# Reading the interface of a minibinder for a Leptospira adaptor protein

An arginine stands out in one loop of the head-tail adaptor protein from Leptospira, carrying a positive charge beside a proline, a threonine and a strand rich in aromatic residues. This patch is the site for a helical minibinder of 63 residues. All structures and binding effects described here are inferred by computation, not observed in an experiment.

The target sequence: MVPFEILRPVYNVADSSLDEERSEHITIFAESWKPKTRIRNSDNGIAYTTIYAVILPNEDIRPTDLIKWPQGISKEDFAIRGRYLSILYFYPAPDANQNVHHIEIEG

The starting binder: SAEVYARLVANHLRLVRRFEGDDLRYDAGRLSRQEYLERARRYGESTQRFIREAPRVIREAAQ

Backbone model:
């Protein structure tokens, strides 16, 4: 399993901007993550990249959390070139007994 | 048109705000983890539907 960095955001009420100082920086654990190439279903067919992750079932990941990107870089590098991605796909996948087996996210 | 797009965004924002309420209930202990994840799953499905439909609505409004 691998560490997976997220931000639990707090937003300013007046303008909905991110209040990073009050936001919570959280490390959870994933089975894996990888970039995926997607094709926008538009007239142009423009390609774009998302981050797909398989999160361990007991991790407190929420669909309103932000993914830190890139993963696996230092705090110093993240301060320079890091960014926050919205989770656009959130699926707690069941096992045969309908318990959560893993949580799939993409953002 | 900008008005059609604005309505689509407003509808999605209502769904977002509803789920923010579910986050608060979960933090307050008023939802079990199983209940919370089921609501999170439904929110994720709605978000995927919105993302799929928004480009089509924009194209149709521009015609």
């Amino acid at each position: 399993m691998v560490p997976f960095e997220i931000l639990r955001p707090v937003y300013n009420v007046a303008d909905s901007s991110l209040d990073e100082e009050r936001s919570e920086h959280i490390t959870i654990f994933a089975e894996s993550w990888k970039p995926k190439t997607r094709i926008r279903n538009s007239d142009n067919g423009i390609a774009y990249t998302t981050i797909y992750a398989v999160i361990l079932p007991n991790e407190d990941i929420r669909p309103t959390d932000l993914i830190k990107w890139p993963q696996g870089i230092s705090k110093e590098d993240f301060a320079i070139r890091g960014r926050y991605l919205s989770i656009l796909y959130f699926y707690p996948a069941p096992d045969a007994n309908q318990n959560v087996h893993h949580i799939e996210i993409e953002g | 048109s900008a008005e059609v797009y604005a309505r689509l965004v407003a509808n999605h924002l209502r769904l977002v705000r509803r789920f923010e309420g579910d986050d608060l209930r979960y933090d307050a202990g008023r939802l079990s983890r199983q209940e919370y994840l089921e609501r999170a799953r439904r929110y994720g499905e709605s978000t995927q539907r919105f993302i799929r439909e928004a480009p089509r609505v924009i194209r149709e409004a521009a015609q």

In the starting model, the binder's first helix lies against target loop residues Arg62, Pro63 and Thr64. Its second helix also meets that loop, from Pro57 onward, and crosses the strand from Leu88 to Pro92. Each variant carries one mutation in the binder and is compared with the working design, the best one found up to that point.

## 1. Phe19Tyr

What does Phe19Tyr, which adds a hydroxyl to a ring in the first helix, do?

Result: The variant ranks lower. Phe19 rests against target Pro63 and Thr64, whereas the tyrosine version cannot be placed on the target with confidence. A hydroxyl needs both room and a hydrogen-bonding partner, and this spot may lack one or the other.

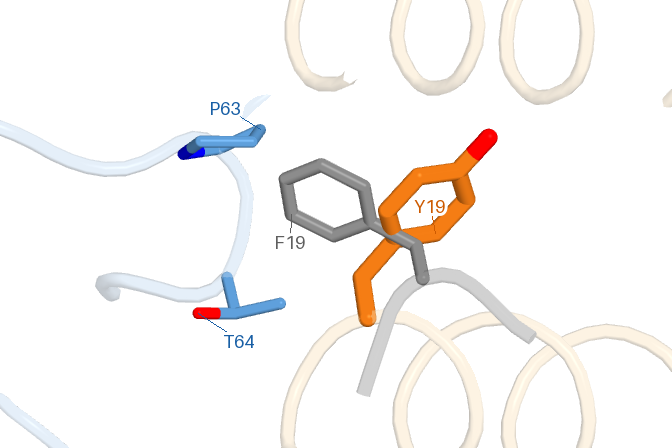
Phe19Tyr beside target Pro63 and Thr64, with the old side chain gray, the new one orange and target residues blue. Only one of the repeated predictions is pictured each time, with dashes for its possible hydrogen bonds; the text follows the consensus of the predictions, so the two can differ.

## 2. Ala40Leu

How does Ala40Leu, a larger hydrophobic residue in the second helix, fare?

Result: It is expected to hurt. The methyl group of Ala40 nestles against target Pro63 and Phe90, and with leucine no reliable complex emerges. The helix probably sits too close to the target here to admit a branched side chain.

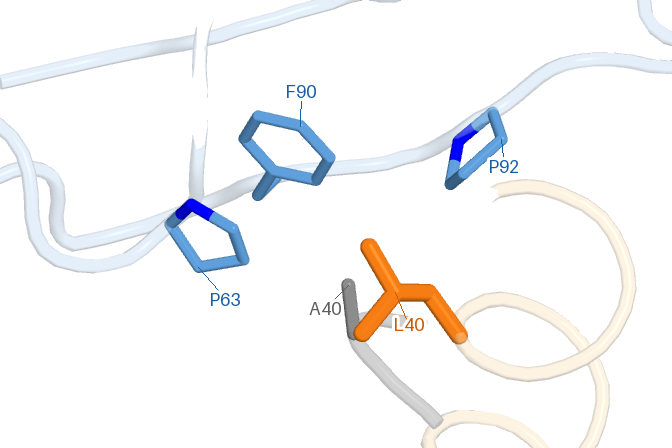
Ala40Leu with target Pro63, Phe90 and Pro92.

## 3. Arg33Pro

What follows from Arg33Pro, near the start of the second helix?

Result: A large reduction in affinity is expected. Arg33 donates hydrogen bonds to the backbone of target Pro57 and Glu59 while lying along Asn58. Proline can neither reach that far nor donate a hydrogen bond, which may explain why the binding position becomes uncertain.

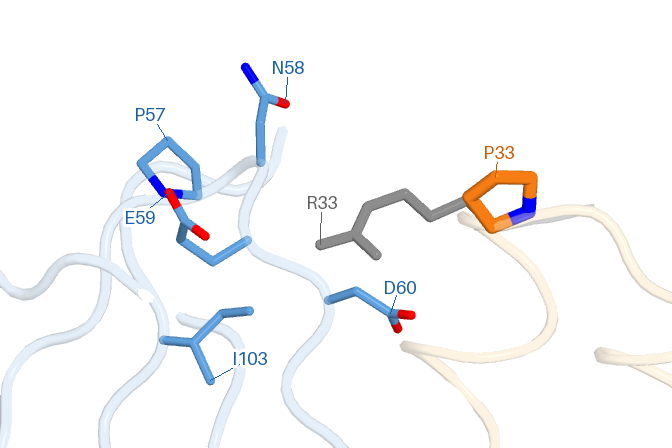
Arg33Pro laid onto the earlier design's pose, near target Pro57, Asn58 and Glu59.

## 4. Asp23Asn

Does it matter when Asp23Asn turns an acid into an amide in the first helix?

Result: The variant ranks far higher and becomes the working design. Both residues form a hydrogen bond with target Thr64, so the contacts alone do not explain the gain. One possibility is that a neutral amide is easier to shield from water than a charged carboxylate.

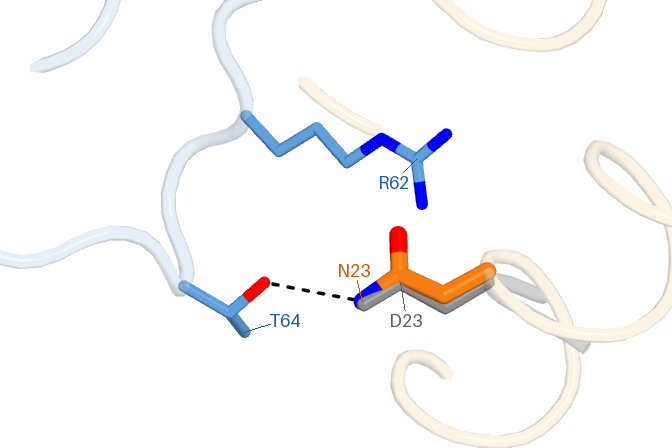
Asp23Asn beside target Arg62 and Thr64.

## 5. Asn23Trp

What happens when Asn23Trp puts a large aromatic group at the same position?

Result: This mutation is expected to hurt badly. Asn23 hydrogen-bonds to target Thr64, but the tryptophan variant finds no dependable fit. Its indole is likely too bulky for a place that accommodates aspartate and asparagine.

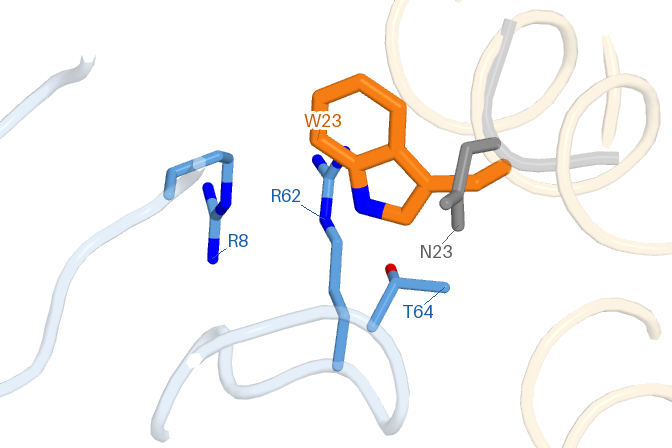
Asn23Trp laid onto the earlier design's pose, with target Arg8, Arg62 and Thr64.

## 6. Ala40Met

How does Ala40Met, with its flexible, unbranched side chain, compare?

Result: It ranks far lower. Where alanine fits against target Pro63 and Phe90, methionine leaves the complex poorly defined, as leucine does. Together the two variants suggest that size is the obstacle, and that flexibility does not make up for it.

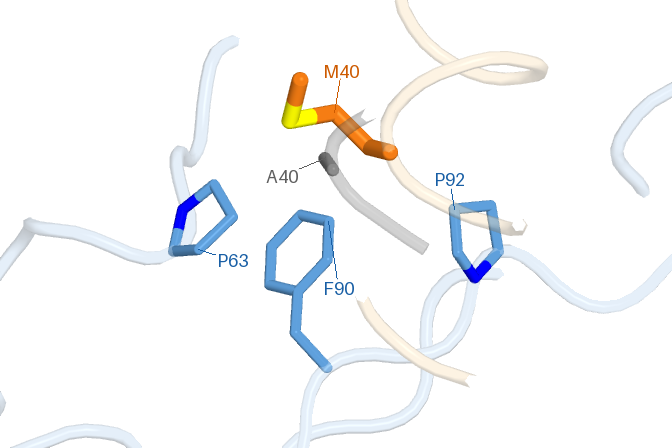
Ala40Met near target Pro63, Phe90 and Pro92.

## 7. Tyr43Arg

What is the effect of Tyr43Arg, one turn further along the second helix?

Result: The mutation is expected to reduce affinity sharply. Tyr43 packs against target Pro63, while arginine makes no lasting contact. The binder shifts: its His12 hydrogen-bonds to target Tyr11, its Leu13 meets target Tyr11 and Ser16, and its Gln48 leaves target Tyr89. Aromatic rings pack well against proline, and the new contacts apparently cannot replace that pairing.

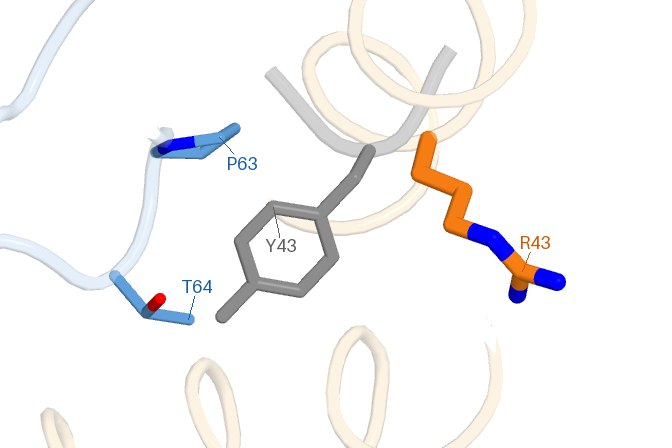
Tyr43Arg with target Pro63 and Thr64.

## 8. Ile51Pro

Where does Ile51Pro, a proline within the second helix, leave the design?

Result: It ranks about the same, and the working design keeps isoleucine. Ile51 leans on target Leu88; proline has no consistent partner, and the binder repositions. Binder Gln48 loses its hydrogen bond to the Leu88 backbone, but binder Thr47 forms one, while binder Val16 and Tyr43 settle against target Thr64. These gains may offset the losses.

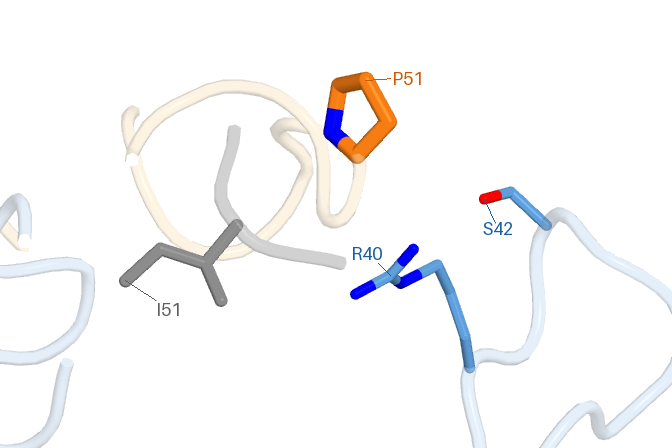
Ile51Pro near target Arg40 and Ser42, with the old binder laid onto the new pose.

## 9. Tyr36Asp

What comes of Tyr36Asp, which trades a ring for a short acid in the second helix?

Result: The variant ranks far lower. Tyr36 lies against target Arg62, and with aspartate the model offers no trustworthy arrangement. Although its charge complements arginine, aspartate lacks the broad surface that probably matters here.

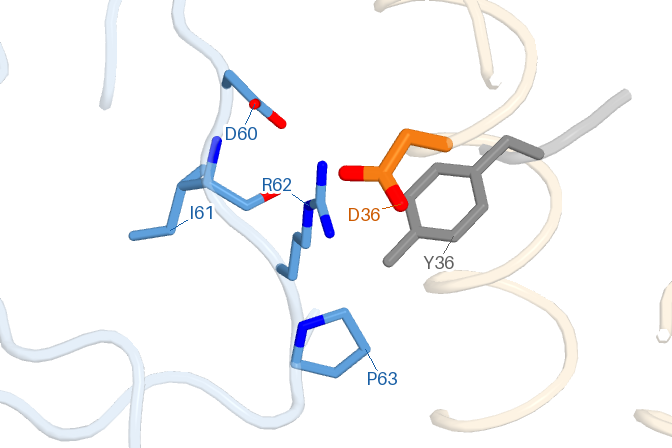
Tyr36Asp laid onto the earlier design's pose, beside target Asp60, Arg62 and Pro63.

## 10. Arg33Val

How does the design respond to Arg33Val, a compact hydrophobic replacement?

Result: Affinity is expected to fall steeply. Valine has no side-chain donors to replace arginine's hydrogen bonds to the backbone of target Pro57 and Glu59, and the docking is again uncertain. This suggests that proline's unusual backbone is not the whole problem in variant 3.

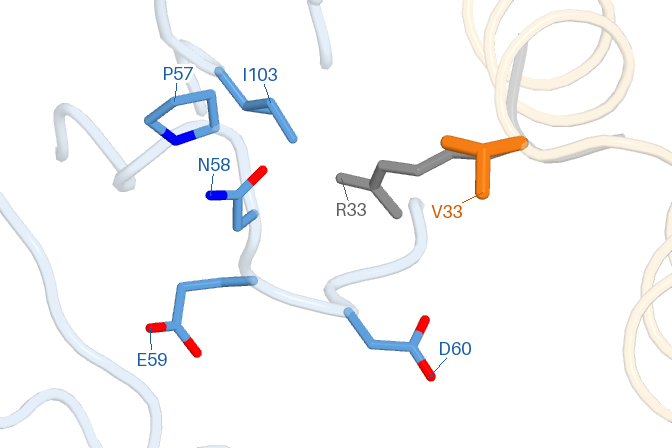
Arg33Val with target Pro57, Asn58 and Glu59.

## 11. Arg33Ala

And what of Arg33Ala, which brings in a small residue well suited to helices?

Result: It is expected to hurt greatly. Alanine cannot span the gap that arginine bridges to target Pro57, Asn58 and Glu59, and no convincing complex forms. Since alanine is unlikely to clash or distort the helix, the simplest reading of all three replacements is that arginine's own interactions are needed.

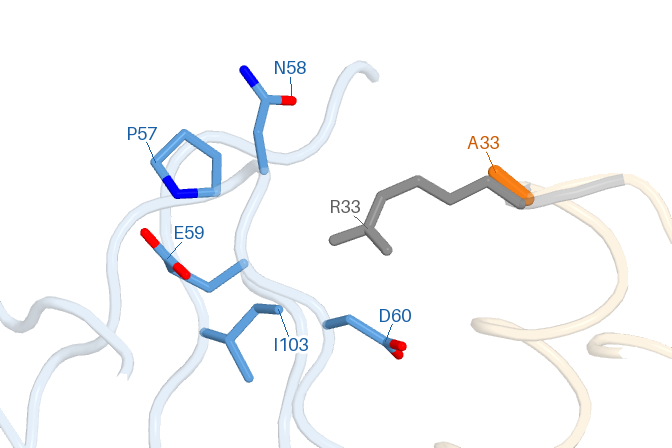
Arg33Ala laid onto the earlier design's pose, near target Pro57, Asn58 and Glu59.

## 12. Asp27Asn

What does Asp27Asn, another change from acid to amide in the first helix, do?

Result: The variant ranks far lower. The salt bridge between Asp27 and target Arg62 gives way to a hydrogen bond, so the loss of charge attraction is the likely cause. The same substitution helps at position 23, where the partner is a neutral threonine.

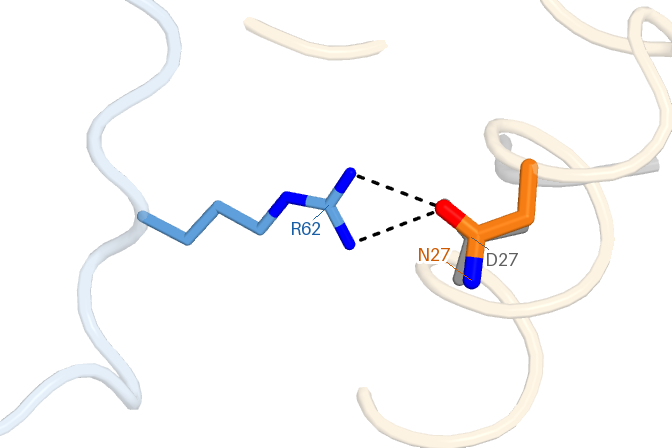
Asp27Asn facing target Arg62.

## 13. Asp27Glu

How does Asp27Glu, the same charge on a longer side chain, perform?

Result: It is expected to hurt, though less than asparagine. Glutamate keeps the salt bridge with target Arg62 and also packs against it, so the contacts do not account for the decline. The longer chain may fit less neatly or give up more freedom on binding.

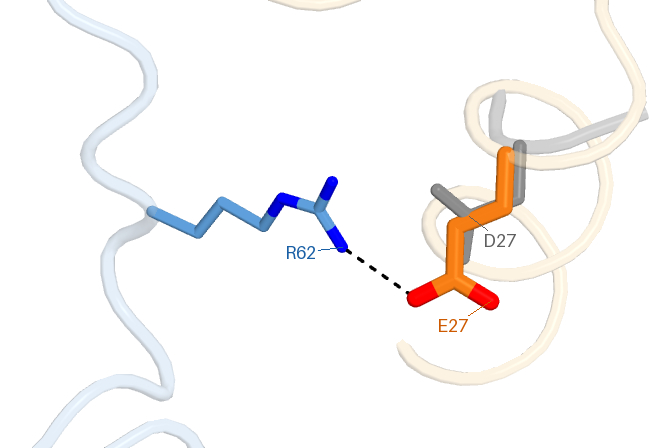
Asp27Glu beside target Arg62.

## 14. Tyr36Gln

What changes with Tyr36Gln, a neutral polar residue in place of the ring?

Result: This variant ranks far below the working design. Glutamine only grazes target Arg62, which tyrosine packs against, and the binder moves. Binder Tyr26 now meets Arg62, while binder Arg33 gives up target Pro57 and Asn58 for packing and a salt bridge with target Asp60. As with aspartate, the missing ring seems to be the cost.

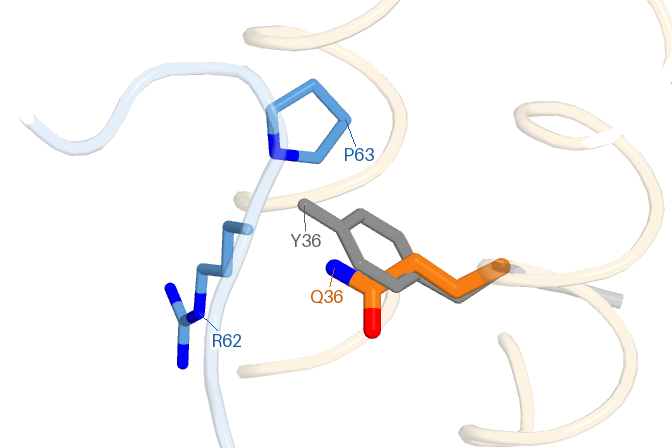
Tyr36Gln with target Arg62 and Pro63.

## 15. Pro55Gly

How does Pro55Gly, late in the second helix, turn out?

Result: It is expected to enhance affinity, and joins Asn23 in the working design. Pro55 touches target Ser42, whereas glycine has no stable contact, so added packing is not the explanation. Removing a rigid proline may let this end of the helix settle more comfortably.

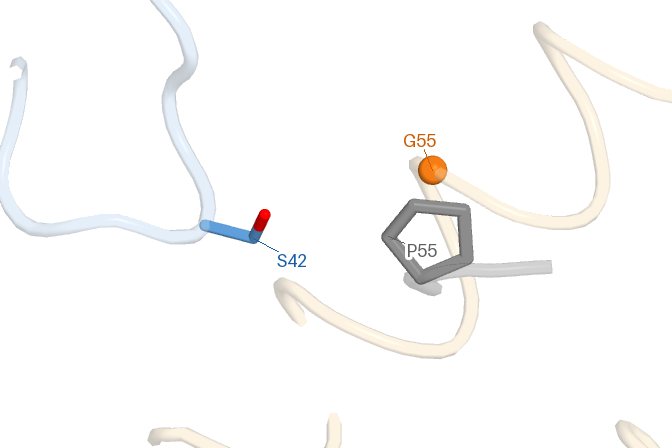
Pro55Gly near target Ser42.

## 16. Asp27Arg

What happens when Asp27Arg reverses a charge in the first helix?

Result: The variant ranks far lower. Asp27 pairs with target Arg62, but the arginine variant has no well-defined place on the target. Repulsion between positive charges is a plausible reason, consistent with the preference for an acid at this position.

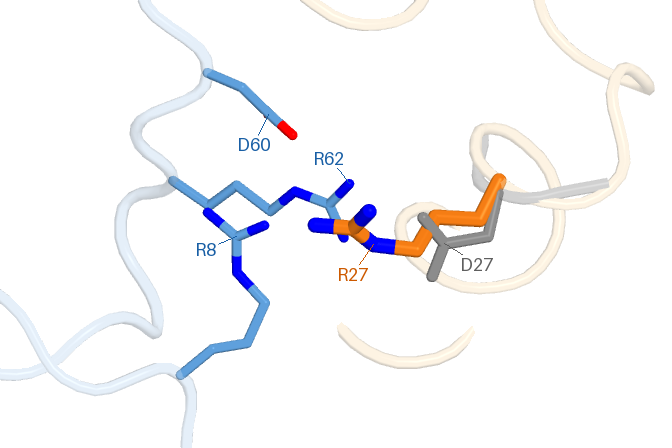
Asp27Arg laid onto the earlier design's pose, with target Arg8, Asp60 and Arg62.

## 17. Val16Thr

What is the effect of Val16Thr, which swaps a methyl for a hydroxyl in the first helix?

Result: The mutation is expected to help and is kept. Val16 has no persistent contact with the target, while threonine just brushes target Thr64. Elsewhere, binder Arg59 comes to rest on target Ser42. A small adjustment in fit may be responsible, but these contacts do not settle the cause.

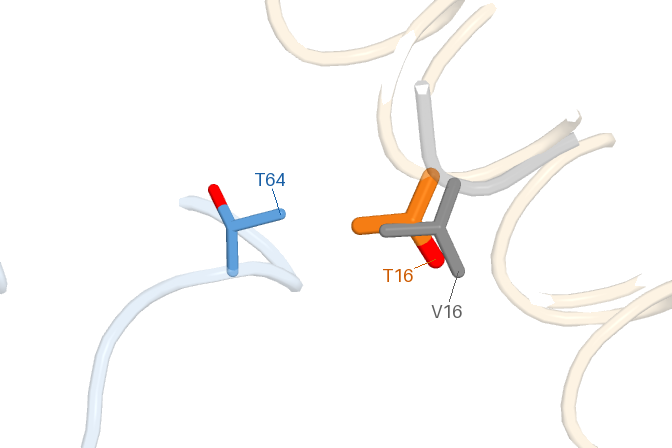
Val16Thr beside target Thr64.

## The best design

The best design combines Asp23Asn, Pro55Gly and Val16Thr. It ranks far higher than the starting binder, and its interface is predicted with confidence.

Its sequence: SAEVYARLVANHLRLTRRFEGDNLRYDAGRLSRQEYLERARRYGESTQRFIREAGRVIREAAQ

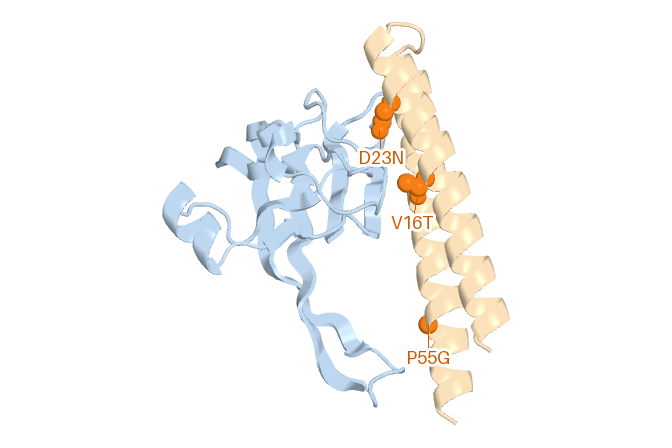
The whole final complex, with the target pale blue, the binder pale orange and side chains that differ from the start as orange spheres.

## What this target wants from a binder

Around target Arg62, the predictions favor a short acid at binder position 27 and an aromatic ring at position 36. Nearby, they favor the long reach and hydrogen-bond donors of binder Arg33 for the backbone of target Pro57 and Glu59.

At target Pro63 and Thr64, they favor the rings of binder Phe19 and Tyr43, a small neutral amide at position 23, and alanine at position 40, where the helix also meets target Phe90. They prefer threonine to valine at binder position 16 and glycine to proline at 55, for less certain reasons.

Binder Leu37, Arg41, Thr47, Gln48 and Ile51 cover the target strand from Leu88 to Pro92 in the final model. Only Ile51 is tested among them, and its replacement makes little predicted difference.

The predictions argue against added bulk at binder positions 23 and 40, a hydroxyl on Phe19, shortening Arg33, losing the rings at 36 and 43, and neutralizing, reversing or lengthening the acid at 27.